User: The target is a DUF2190 family protein from a Chloroflexota bacterium. Where does this 89-residue minibinder meet it?

Target: MAALSGQKTVTTAGTAEALGSVNVQGPLMVKALTTNTGLAYIGNDGAGDVASTNGLPLLAGDVVVFDWVGNLASIMVDVAVDGEGVAWIVLDL

Starting binder: SEEEFERRLEELMTEALRAAKRGDVREFRRLQRELQALQREAAGRRAEVVLGRMKDGRAMFAFAARGSEELPLERHRILRRAKRRVAAE

Advisor: Its second strand pairs with the target strand around Val63 and Val65, with its third helix alongside. All structures and outcomes here are computed, not measured. Each candidate makes replacements in the parent sequence, the best binder so far.

User: Binder Glu69 touches target Met29, Lys31 and Val63; Pro72 touches Val63 and Val65; His76 touches Pro27 and Asp67. Claim: Glu69→Trp, Pro72→Gly and His76→Ile together improve binding. Agree or disagree?

Advisor: Disagree; predicted binding is worse. No reliable pose emerges to explain why.

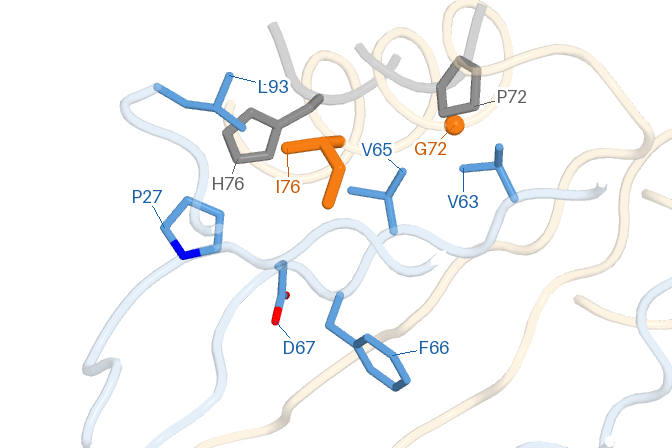
His76→Ile and Pro72→Gly near target Pro27, Val63, Val65 and Asp67, with old side chains gray, new ones orange and target residues blue. Throughout, dashed lines are the polar contacts of just the one model drawn; the discussion ignores those that don't recur across predictions.

User: Binder Phe61 rests against target Asp67 and hydrogen-bonds to it through the backbone. Should Phe61→His bind worse than the parent sequence?

Advisor: Yes, far worse in the prediction, with no dependable pose. Histidine has the same backbone, so the hydrophobic phenyl ring probably matters.

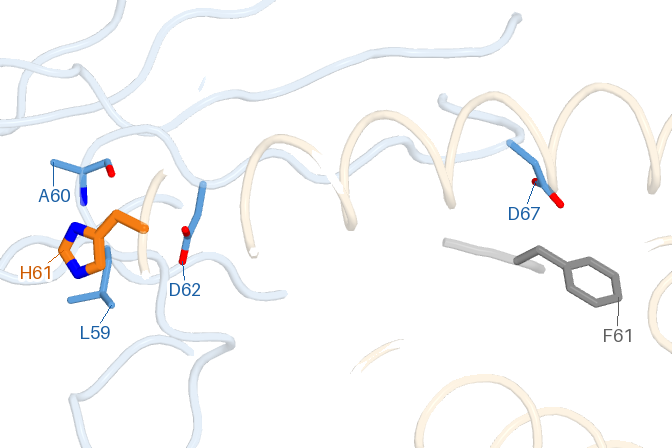
Phe61→His overlaid on the parent's pose, with target Leu59, Asp62 and Asp67.

User: Binder Ala65 pairs backbones with target Val63, and Glu69 salt-bridges target Lys31. Would Ala65→Glu with Glu69→Asp be a gain or a loss?

Advisor: A predicted loss. The binder's placement is uncertain, leaving the cause open.

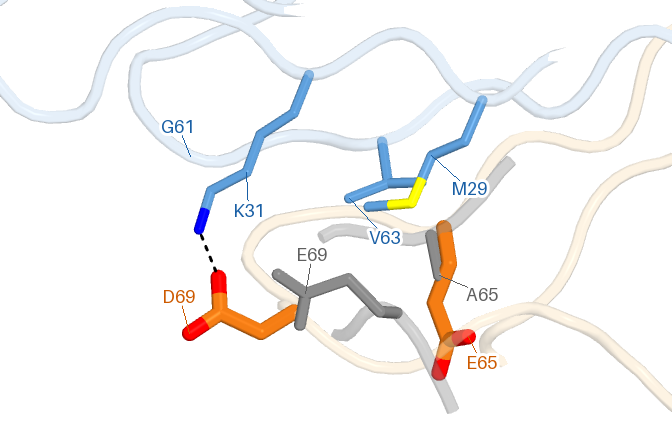
Ala65→Glu and Glu69→Asp near target Met29, Lys31 and Val63.

User: Binder Phe63 pairs with and leans on target Val65, which Pro72 also touches. Does Phe63→Ile with Pro72→Met compromise recognition?

Advisor: Yes, predicted recognition suffers. Without a trustworthy pose, neither replacement can be singled out.

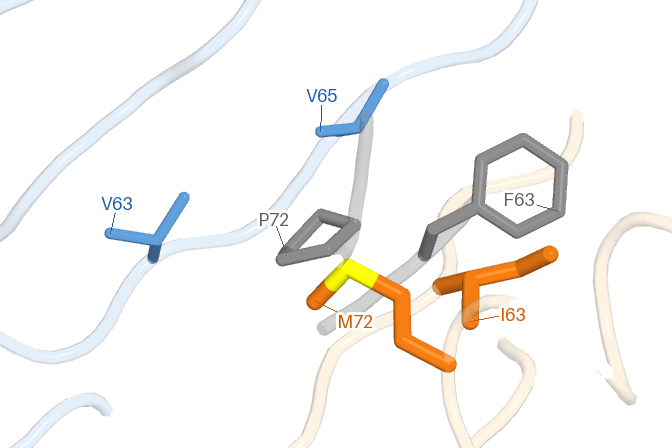
Phe63→Ile and Pro72→Met near target Val63 and Val65.

User: Summarise the consequence of Glu69→Asp alone, at the salt bridge to target Lys31.

Advisor: Essentially unaltered predicted binding, so the parent sequence stays. Asp69 loses the bridge but still touches target Met29 and Val63. The bridge seems dispensable, which implicates Ala65→Glu in the earlier pair.

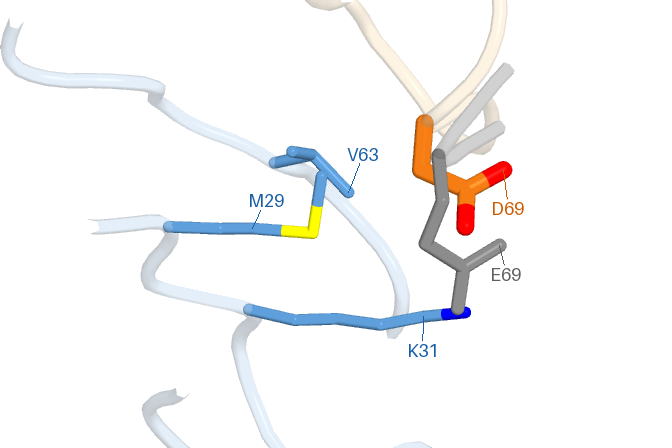
Glu69→Asp near target Met29, Lys31 and Val63.

User: Binder Met60 lies against target Phe66, and Pro72 against Val63 and Val65. Claim: Met60→His with Pro72→Ala binds better. Agree or disagree?

Advisor: Agree; predicted binding improves, and this becomes the parent sequence. His60 hydrogen-bonds to target Asp67 and touches Trp68, while Ala72 keeps both valine contacts. Binder Val50 reaches target Leu56, though binder Phe61 and Phe63 lose some packing. The new hydrogen bond may help, but neither replacement is isolated.

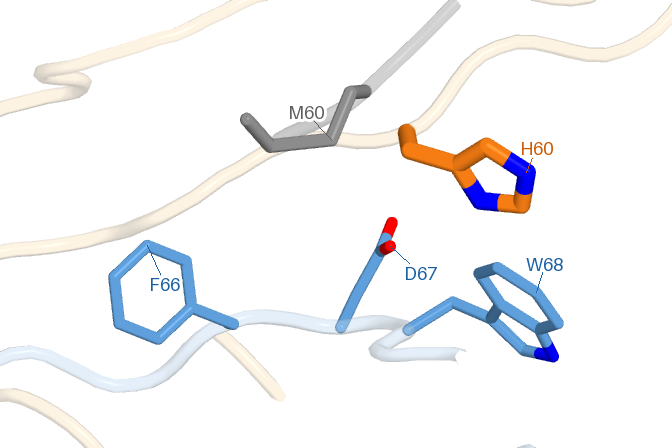
Met60→His near target Phe66, Asp67 and Trp68.

User: Binder Phe61 and Leu79 contact target Asp67; Arg66 touches target Leu59 and salt-bridges Asp62. Should a candidate with Phe61→Glu, Arg66→Val and Leu79→Ala bind worse?

Advisor: Yes, it is predicted to be far worse, and cannot be placed reliably. Adding negative charge and removing positive charge near two target aspartates may contribute.

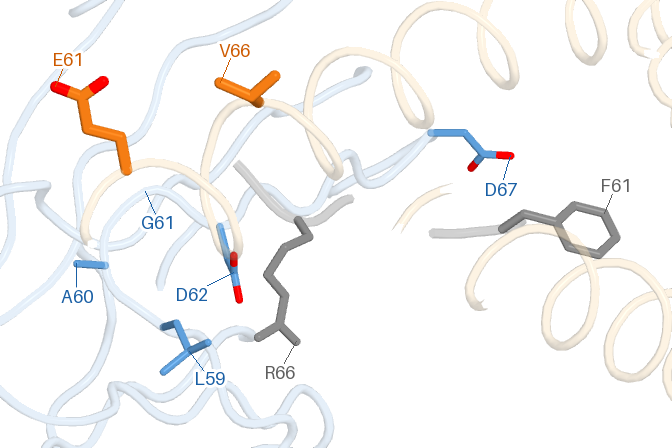
Phe61→Glu and Arg66→Val overlaid on the parent's pose, with target Leu59, Asp62 and Asp67.

User: In the binder's loop, Gly67 makes a backbone hydrogen bond to target Asp62. Is Gly67→Asn a gain or a loss?

Advisor: A predicted gain, carried forward. Asn67 keeps that bond and also rests against target Gly61, probably supplying surface that glycine lacks.

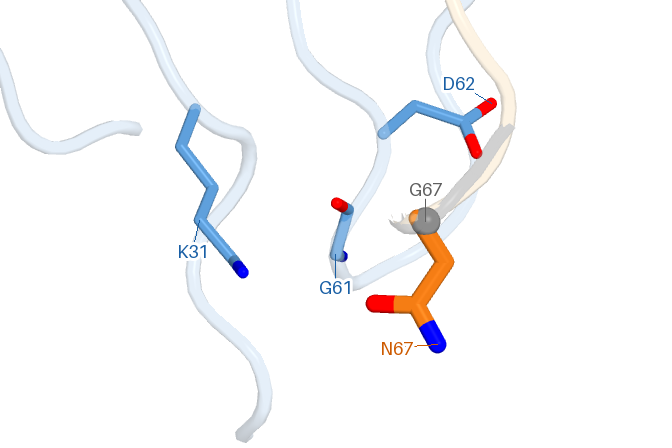
Gly67→Asn near target Lys31, Gly61 and Asp62.

User: Binder Phe61 and Ala65 pair backbones with target Asp67 and Val63, respectively. Does Phe61→Met with Ala65→Val compromise recognition?

Advisor: Yes, severely, according to the prediction. Both pairings persist, but binder His60 loses its hydrogen bond to target Asp67, and Ala72 leaves target Val65. The new side chains may shift how the binder sits.

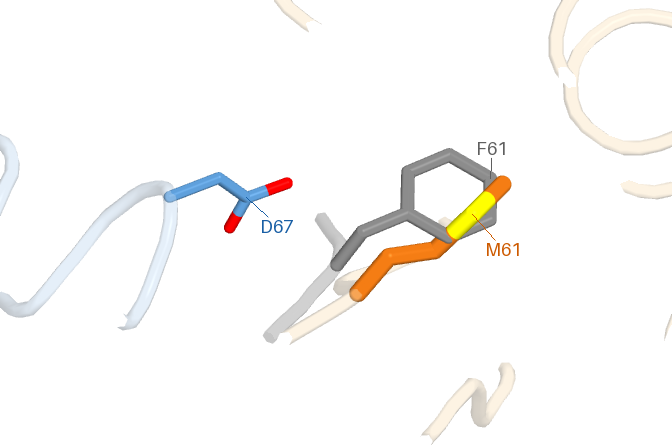
Phe61→Met near target Asp67.

User: Glu48, on the binder's first strand, has no steady contact; Asn67 meets target Gly61 and Asp62. Summarise the effect of Glu48→Phe with Asn67→Gln.

Advisor: Enhanced predicted binding, giving a new parent sequence. Phe48 grazes target Leu56. Gln67 keeps the loop contacts and adds a hydrogen bond to target Ala60's backbone, perhaps through its longer reach. Either replacement could be responsible.

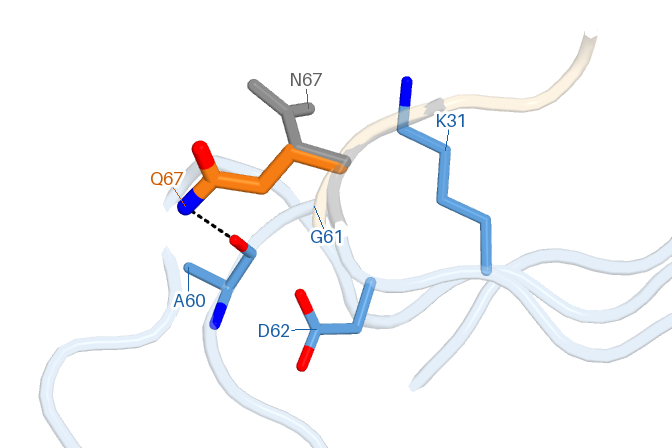
Asn67→Gln near target Ala60, Gly61 and Asp62.

User: Binder Ala65 pairs with target Val63, while Arg66 engages target Leu59 and Asp62. Claim: Ala65→Phe with Arg66→Glu binds better. Agree or disagree?

Advisor: Disagree; modelled binding is far worse. Phe65 keeps the pairing, but Glu66 loses the salt bridge and the Leu59 contact, only brushing Asp62. Charge repulsion is plausible, as is crowding by Phe65.

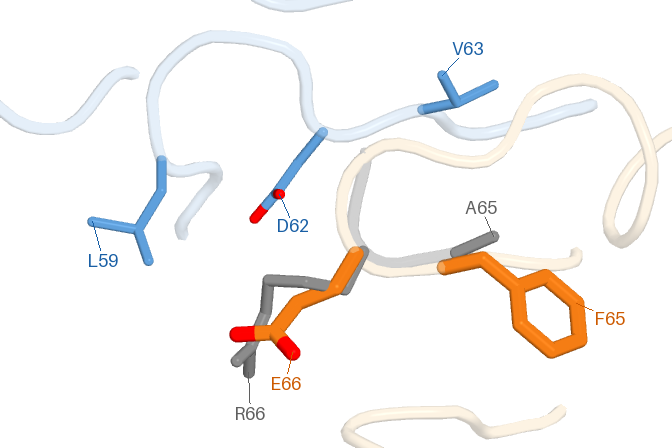
Ala65→Phe and Arg66→Glu near target Leu59, Asp62 and Val63.

User: Binder Phe48 grazes target Leu56, Gln67 hydrogen-bonds to Ala60 and Asp62, and Leu79 touches Asp67. Should Phe48→Glu, Gln67→Phe and Leu79→Phe together bind worse?

Advisor: Yes, predicted binding falls sharply. No convincing pose remains, so contacts cannot explain the drop.

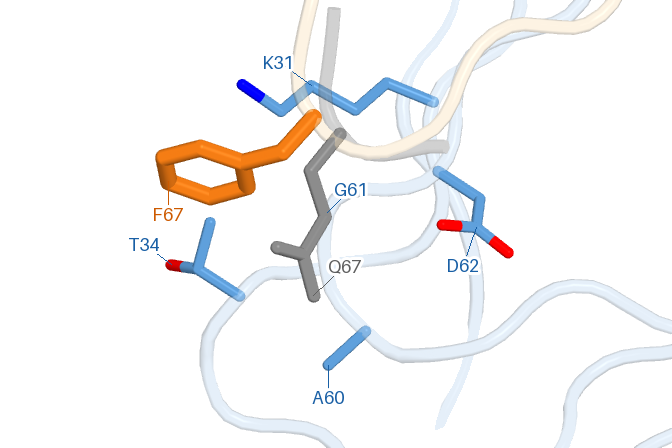
Gln67→Phe near target Lys31, Ala60, Gly61 and Asp62.

User: Binder Phe63 pairs with target Val65, and His76 touches target Val65 and Asp67. Would Phe63→Leu with His76→Tyr be a gain or a loss?

Advisor: A predicted loss. Leu63 keeps the pairing, Tyr76 adds target Pro27, and binder Ala72 trades target Val65 for Val63. These contacts don't clearly account for the decline.

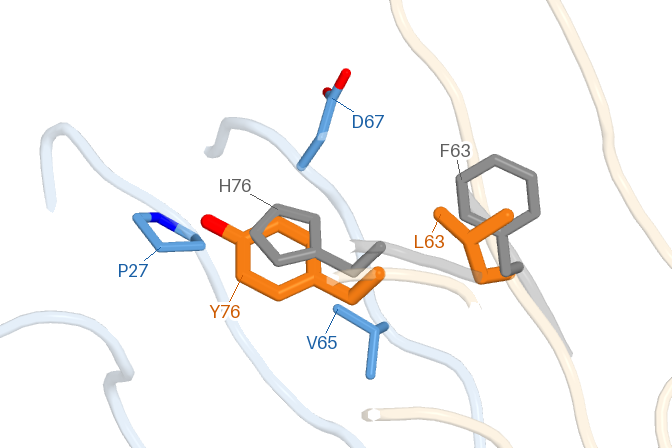
His76→Tyr and Phe63→Leu near target Pro27, Val65 and Asp67.

User: Binder Val49 has no steady contact; Gln67 meets target Ala60, Gly61 and Asp62; His76 meets Val65 and Asp67. Do Val49→Leu, Gln67→Asn and His76→Tyr together compromise recognition?

Advisor: No, predicted recognition improves, and all three enter the parent sequence. Leu49 reaches target Leu56, Asn67 hydrogen-bonds to target Lys31 and pairs backbones with Gly61, and Tyr76 adds target Pro27. Broader hydrophobic contact may help, though no single replacement can take the credit.

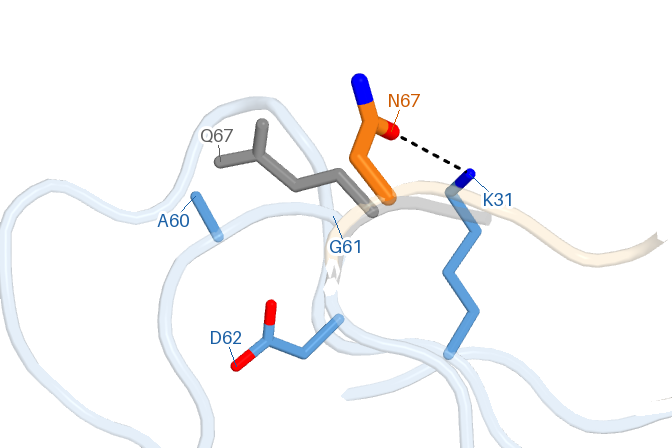
Gln67→Asn near target Lys31, Ala60, Gly61 and Asp62.

User: Binder Phe48 now rests on target Asp62, while binder strand residues Leu51 and Ala59 skim target Val50 and Asp67, respectively. Summarise the effect of Phe48→His, Leu51→Met and Ala59→Met.

Advisor: Greatly reduced predicted binding. The pose is too uncertain to suggest a cause.

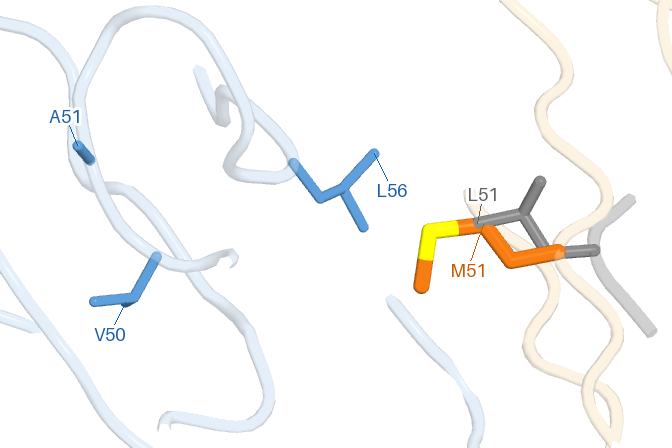
Leu51→Met near target Val50, Ala51 and Leu56.

User: Gln39, in the binder's second helix, has no steady contact; Phe63 pairs with target Val65. Claim: Gln39→Arg with Phe63→Leu binds better. Agree or disagree?

Advisor: Disagree; computed binding is far worse. Arg39 finds no steady partner, and Leu63 keeps the pairing, but binder Ala72 again loses target Val65. Phe63 may help position the third helix, although it is never replaced alone.

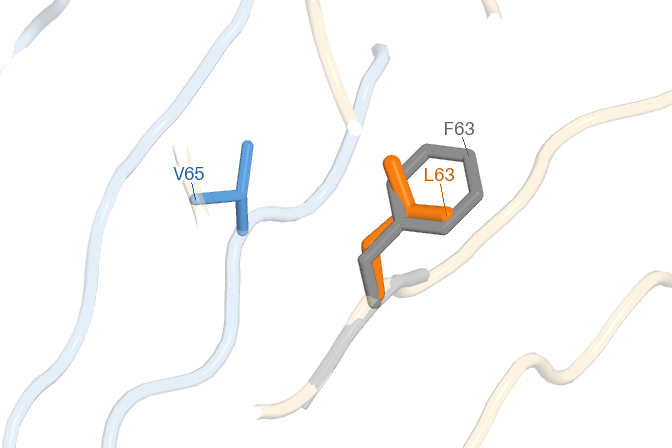
Phe63→Leu near target Val65.

User: Which design comes out best overall?

Advisor: The one carrying Glu48→Phe, Val49→Leu, Met60→His, Gly67→Asn, Pro72→Ala and His76→Tyr. It is predicted to bind far better than the start, with a confidently modelled interface.

Its sequence: SEEEFERRLEELMTEALRAAKRGDVREFRRLQRELQALQREAAGRRAFLVLGRMKDGRAHFAFAARNSEELALERYRILRRAKRRVAAE

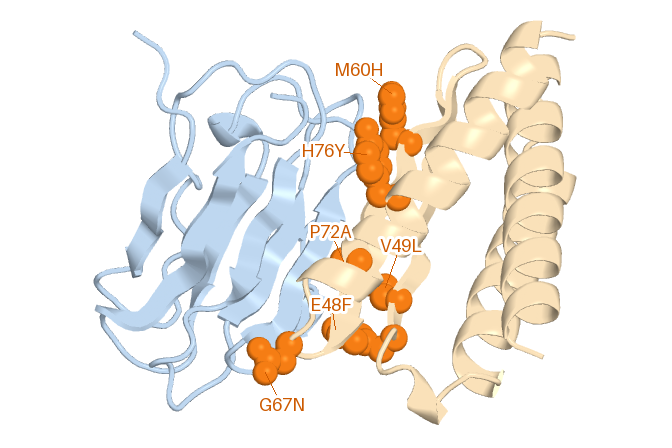
The whole final complex, with the target pale blue, the binder pale orange and side chains that differ from the start as orange spheres.

User: What does this target want from a binder?

Advisor: The predictions favor a strand whose positions 61, 63 and 65 pair with the backbones of target Asp67, Val65 and Val63. Side chains appear to matter even there: every candidate replacing Phe61, Phe63 or the small Ala65 fares worse, though only Phe61 is changed alone.

Around that strand, they favor polar partners: binder His60 for target Asp67, positive Arg66 for target Asp62, and an amide side chain at loop position 67 beside target Gly61. Packing completes the best design, with binder Phe48 on target Asp62, Leu49 on Leu56, Ala72 on both valines, Leu73 on Met29 and Leu91, and Tyr76 on Pro27. Among the gains, only Gly67→Asn is isolated.

The predictions argue against giving up either strand phenylalanine, enlarging Ala65, or placing acidic side chains along the binder's pairing strand.